The target was a DUF4168 domain-containing protein from an unclassified Sphingomonas, possibly a single domain of it.

Target sequence: MAMTKCLIGPAAAFSAVVWPAAIPAQDAPLNPSYSQRDIHQYASALFEILAVRRVADGRLKAAPAAERPLIQRQAQTAMTTILAKHGLDEASFNRITAEVQRRPALRRDVRQQVMREGVGF

Starting minibinder: SSFFSSRIFRQINKVILLLALEELEELASSSSSSSSALSRVRKFAEHAFENFEYQEDNPDDEFREKFEKAKEVLDEIERQ

Predicted starting complex, target first:
Amino acid sequence: MAMTKCLIGPAAAFSAVVWPAAIPAQDAPLNPSYSQRDIHQYASALFEILAVRRVADGRLKAAPAAERPLIQRQAQTAMTTILAKHGLDEASFNRITAEVQRRPALRRDVRQQVMREGVGF
Amino acid sequence: SSFFSSRIFRQINKVILLLALEELEELASSSSSSSSALSRVRKFAEHAFENFEYQEDNPDDEFREKFEKAKEVLDEIERQ
């Protein structure tokens, strides 16, 4: 059944992997406007993701090598779930992270939100 | 796929450091501050310092300077 082995390496999977990178980038505003809700969701996601990272780092230090891929996969899944819970995805979260670094007014709004909520320290 | 790539966590750590530095600078310029305000800001800043030091890559020179400034501002506040 040589036909079956030829179908195991799907060209469609290769195309699907390349497809998101091949889609033309959509234009984004140079200075997008963020509502107070947007800032709240970002700040919450940021600290929840950091908490997941700290827990995962501790588990990785204690884990046998064979368990590390599972720990990493669980942490990645938790972070993706956190983003979705806050109405975000990796692209939008990373965009806001970059914007906060370069825009002092946005950063001040994020900082005020972070300090109001007690940050979970 | 990766564990939320190390490049992204470097950017997150930069954001956290900027937030900490600006909060410390605001506390330092305040004409009055409480011990509870200092305690919250110290805990946040120490978290930011740990995250920044945890990353094994050297930060760029700009953020290394911000890191050192934030530590200096915290030390000065605690001497008052």

Every structure and outcome described here was computed, and none was measured.

## Trial 1: I12T/K14Y/L18F

These edits fell in the binder's first helix, where I12 rested on target L46, L50 and F93, K14 on Q101, and L18 on Q101 and R107. The variant was predicted to bind far less tightly than the parent, here the starting design. No reliable pose emerged. A small, polar threonine may have suited the hydrophobic patch poorly, but the edits could not be separated.

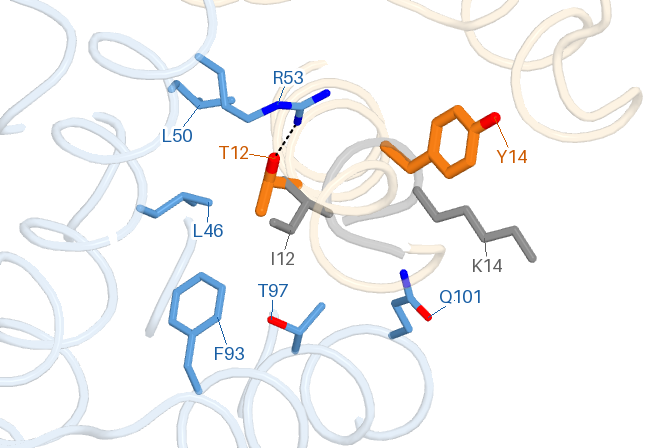
I12T and K14Y near target L46, L50, F93 and Q101, with old side chains gray, new ones orange and target residues blue. Here and below, any dashes link polar atoms that lie close in one sampled model; the text goes by what most predictions agree on, which may be fewer bonds.

## Trial 2: V15L

Binder V15, in the first helix, lay against target T97, V100 and Q101. V15L was dropped, with much weaker predicted binding. Leucine lost T97, and binder F44 and H47 parted from target F121. The site probably favored a compact side chain.

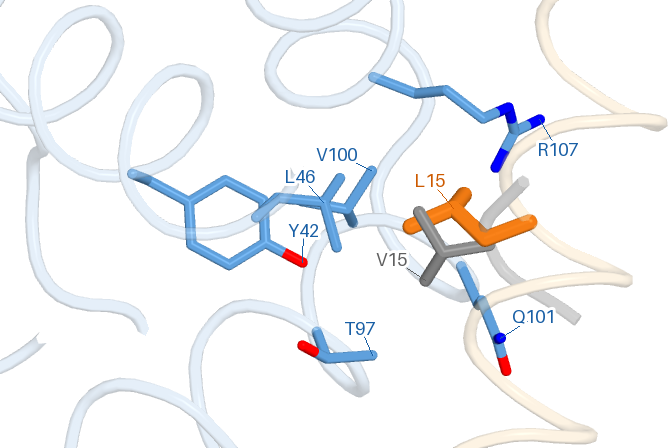
V15L beside target T97, V100 and Q101.

## Trial 3: Q55N

Binder Q55 sat in a loop and made no lasting target contact. For Q55N, predicted affinity was lower than the parent's. Asparagine also stayed clear of the target, while binder F44 lost target F121. The contacts did not explain this distant effect.

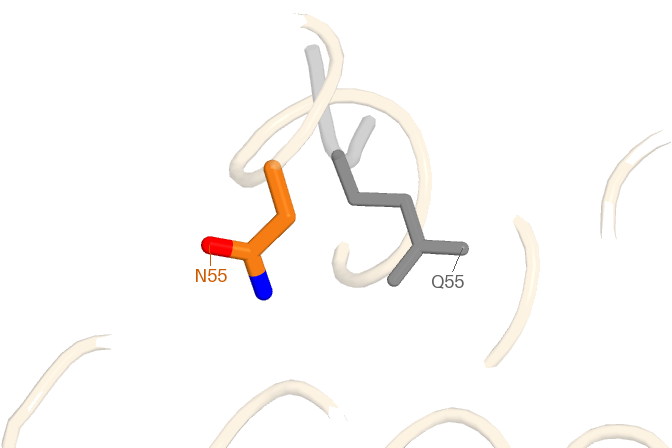
Q55N, with no target residue close enough to draw.

## Trial 4: F9L/E23I/Y54W

In the binder's first helix, F9 covered target I49, R53 and M79, while E23 touched M115 and formed a salt bridge with R111. Second-helix Y54 hydrogen-bonded to target D57. The variant was expected to bind much less tightly than the parent. L9 only grazed R53, I23 reached V114 but gave up the salt bridge, and W54 had no stable partner. Any of these losses could have contributed.

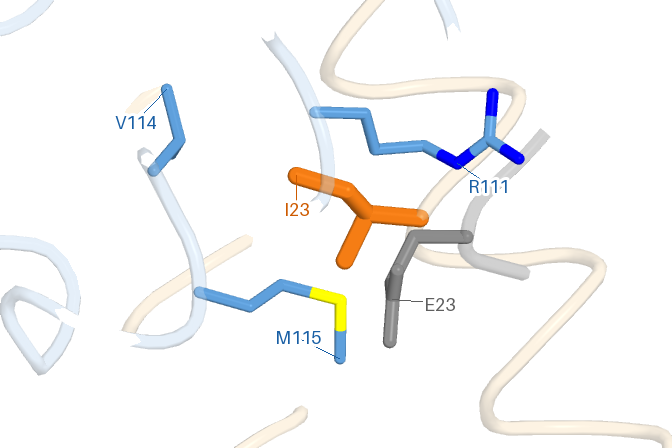
E23I among target R111, V114 and M115.

## Trial 5: L19S/E22L/E23Y

Binder L19 lay on target R107, V110 and R111. Binder E22 formed salt bridges with both arginines, and E23 with R111. This variant was discarded, its modelled binding far worse. It had no dependable pose, plausibly because hydrophobic packing and charge pairing were removed together.

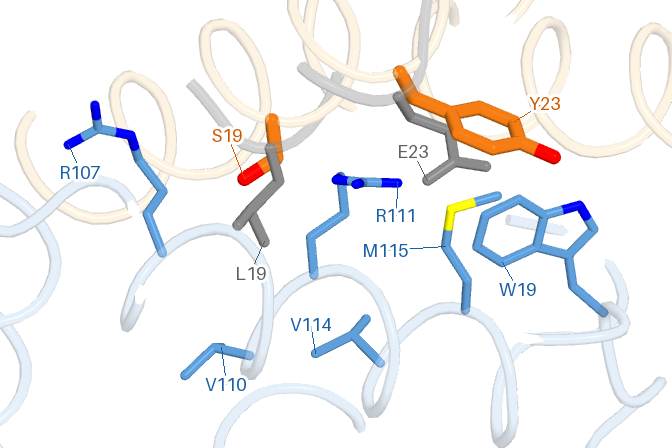
L19S and E23Y near target R107, V110, R111 and M115.

## Trial 6: F44M

Binder F44, in the second helix, nestled among target F47, V114, M115 and F121. Predicted affinity for F44M fell far below the parent's. Methionine kept only V114 and F121, and the pose shifted. A flexible chain apparently could not fill the site as the broad ring had.

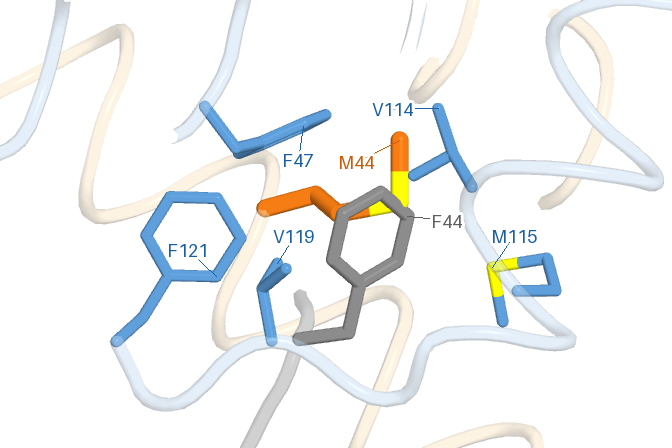
F44M among target F47, V114, M115 and F121.

## Trial 7: F4K/L18V/E23R

Binder loop residue F4 touched target Q76 and M79, L18 met Q101 and R107, and E23 paired with R111. The variant was predicted to hold the target much less tightly than the parent. Its placement was uncertain. Repulsion between R23 and target R111 was one possible cause, alongside lost hydrophobic packing.

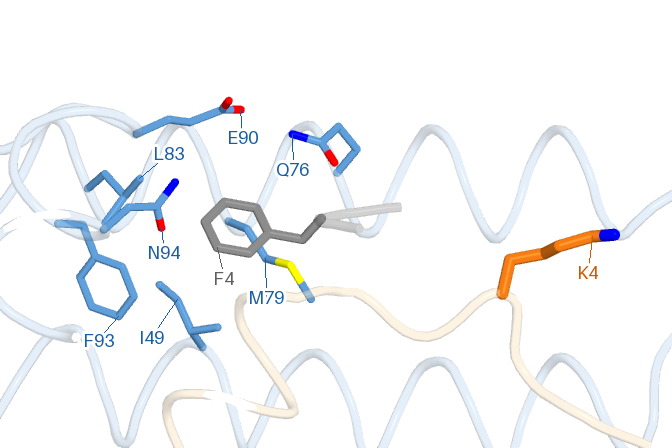
F4K near target Q76 and M79, with the variant laid onto the parent's pose.

## Trial 8: H47F

Binder H47, in the second helix, hydrogen-bonded to target R54 and touched F121. H47F was kept as the new parent, with better predicted binding. The ring retained contact with R54 and reached target F47 and L50, while binder R40 gained M115 and K43 gained F121. Covering more hydrophobic surface evidently outweighed the lost hydrogen bond.

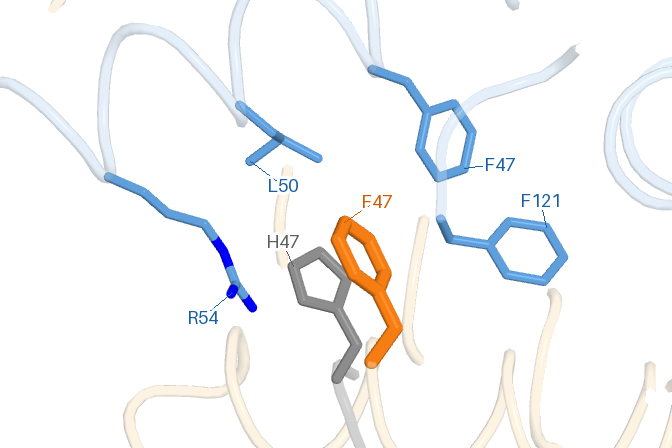
H47F beside target F47, L50, R54 and F121.

## Trial 9: R40F

Binder R40, also in the second helix, hydrogen-bonded to the backbone of target M115 and R116 and formed a salt bridge with E117. The computed affinity of R40F was far lower than the parent's. Phenylalanine rested on M115 and G118 but could make none of those polar bonds, which likely explained the decline.

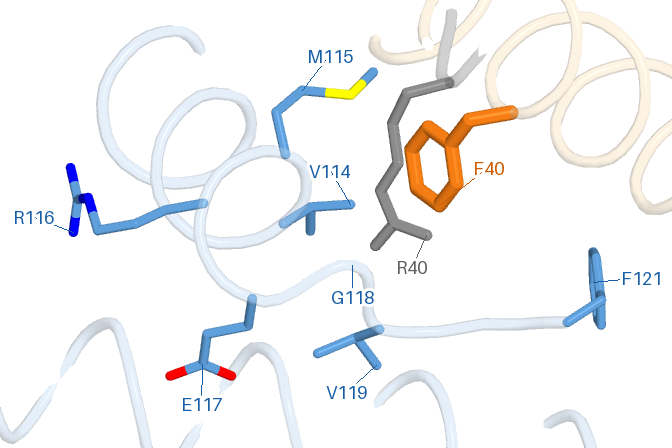
R40F near target M115, R116, E117 and G118.

## Trial 10: Q11H

Binder Q11, in the first helix, hydrogen-bonded to target Q101. Q11H was predicted to bind about as tightly as the parent and was not retained. Histidine preserved the bond and leaned against Q101, suggesting that the position accepted different polar partners for this glutamine.

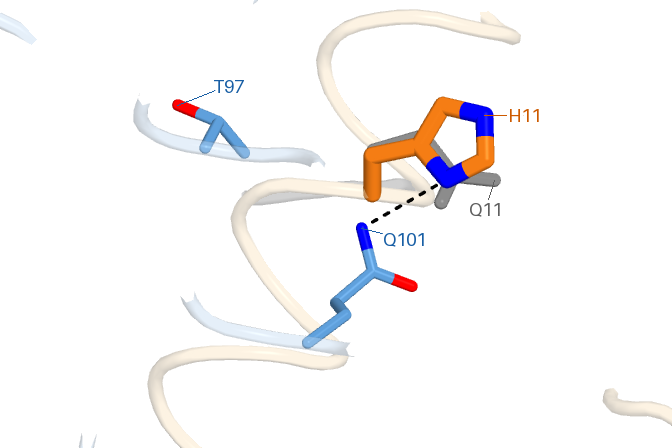
Q11H beside target T97 and Q101.

## Trial 11: L18F

Binder L18 spanned target Q101 and R107. L18F, now tested alone, was set aside with worse predicted binding. The ring kept only R107, and binder F4 lost target I49. Leucine's shape seemed to fit better between the two long polar side chains.

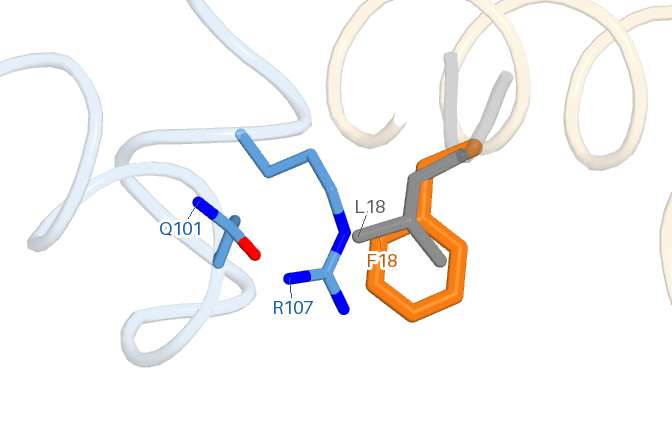
L18F beside target Q101 and R107.

## Trial 12: V41S/F44N/F47M

On the binder's second helix, V41 brushed target M115, F44 met F47, V114, M115 and F121, and binder F47 covered target F47, L50 and R54. Modelled affinity was far below the parent's. S41 had no lasting contact, N44 kept only F121, and M47 scarcely reached that same residue. Removing both rings probably stripped the hydrophobic patch of its cover, consistent with trials 6 and 8.

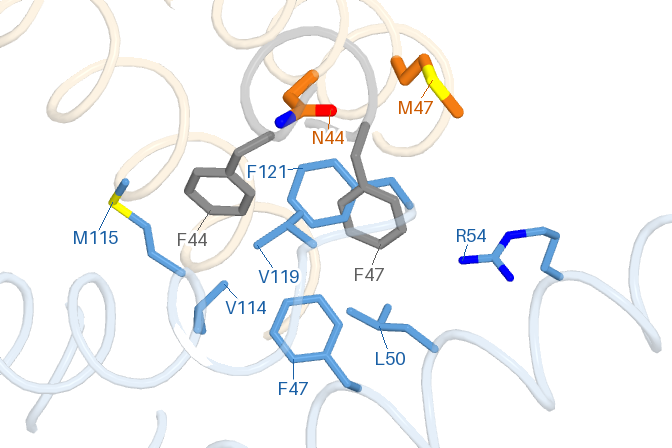
F44N and F47M near target F47, L50, V114 and F121.

## Trial 13: K43F

Binder K43 lay against target F121 and hydrogen-bonded to its backbone. K43F was expected to bind far less tightly than the parent. The ring found target F47 and G118, but the backbone bond disappeared, as did that of binder R40 to M115. As at position 40, added hydrophobic contact seemed a poor exchange for polar anchoring.

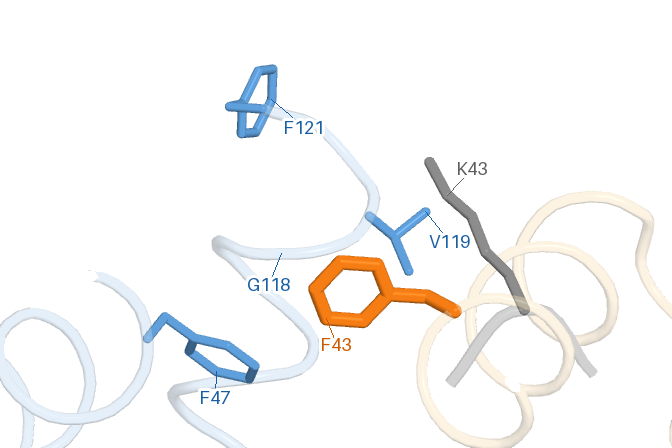
K43F near target F47, G118 and F121.

## Trial 14: F3L/I12F/F63L

Binder loop residue F3 touched target L83 and E90, I12 rested on L46, L50 and F93, and third-helix F63 grazed Q101. The variant was rejected, with weaker predicted binding. L3 added M79 and a backbone hydrogen bond to Q76, F12 traded L50 for I49 and T97, and L63 made no lasting contact. Binder F47 also lost target L50, so uncovering that leucine may have offset the gains.

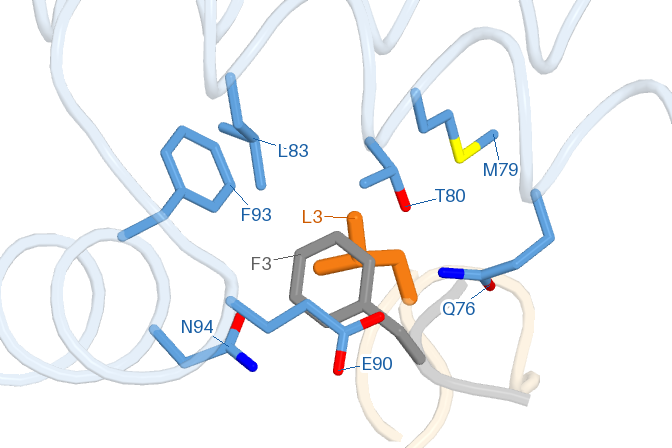
F3L near target Q76, M79, L83 and E90, with the parent laid onto the new pose.

## Trial 15: Q11R/E50D/Y54A

Binder Q11 hydrogen-bonded to target Q101, and second-helix E50 formed a salt bridge with target R54. Binder Y54 had no stable contact in this parent. Predicted affinity was higher, and the variant became the parent. R11 kept the Q101 bond and extended over T97 and A98, while neither D50 nor A54 engaged the target steadily. Arginine's longer reach may have helped, although no edit was tested alone.

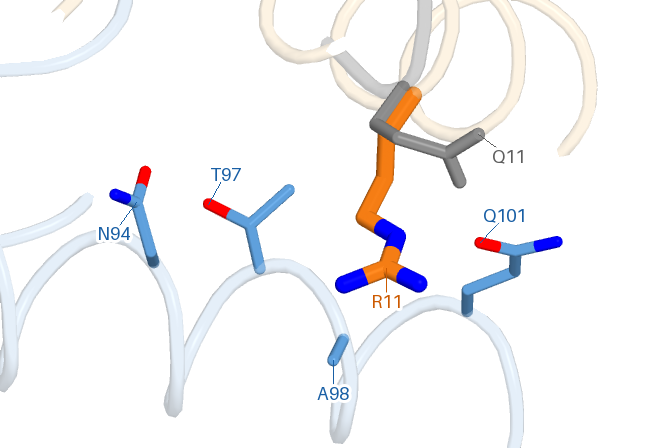
Q11R beside target T97, A98 and Q101.

## Trial 16: I16F/E23Y/R40K

Binder I16 sat on target L46, F47 and L50, E23 paired with R111, and R40 bonded to the M115 backbone. The variant was predicted to bind much less tightly than the parent. F16 kept the same partners, although binder I12 lost L46. Y23 lacked the salt bridge, and K40 merely brushed F121. Crowding and lost polar bonds were both plausible causes.

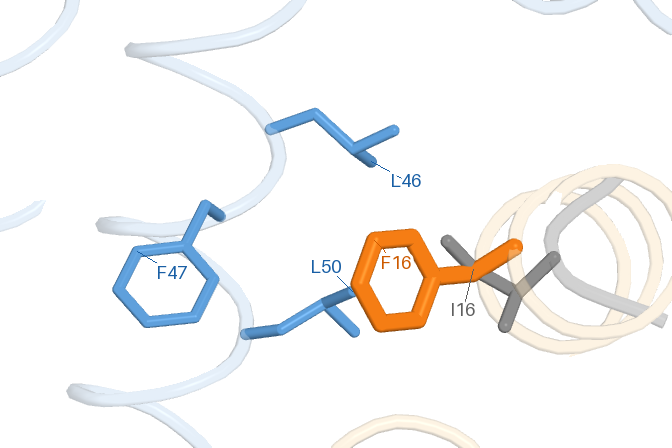
I16F against target L46, F47 and L50.

## The resulting design

The best design came from trial 15. It carried Q11R/H47F/E50D/Y54A and was predicted to bind better than the start, with a confidently modelled interface.

Final sequence: SSFFSSRIFRRINKVILLLALEELEELASSSSSSSSALSRVRKFAEFAFDNFEAQEDNPDDEFREKFEKAKEVLDEIERQ

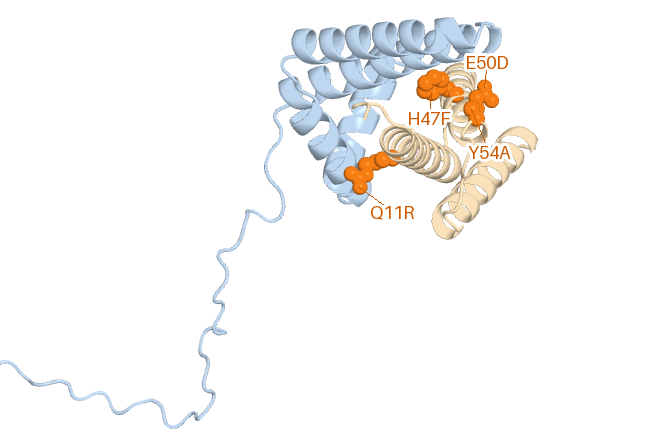
The final complex, with the target pale blue, the binder pale orange and the changed side chains as orange spheres.

## What the target wants

The predictions favored hydrophobic cover over target L46, F47, L50 and their neighbors, supplied by binder F9, I12, I16, F44 and F47, with F3 and F4 extending it toward M79 and L83. Phenylalanine beat methionine at binder position 44 and histidine at 47. Larger was not always better, since valine was preferred to leucine at 15, and leucine to phenylalanine at 18.

Around this core, the models favored a hydrogen-bonding side chain at binder position 11 for target Q101, and L19 with acidic E22, E23 and E26 against target R107 and R111. Every variant lacking E23 fared far worse, though each carried other edits. Binder R40 and K43 were best left able to reach the target backbone. The predictions argued against replacing those basic residues with rings, removing the core aromatics, or enlarging side chains that already fitted.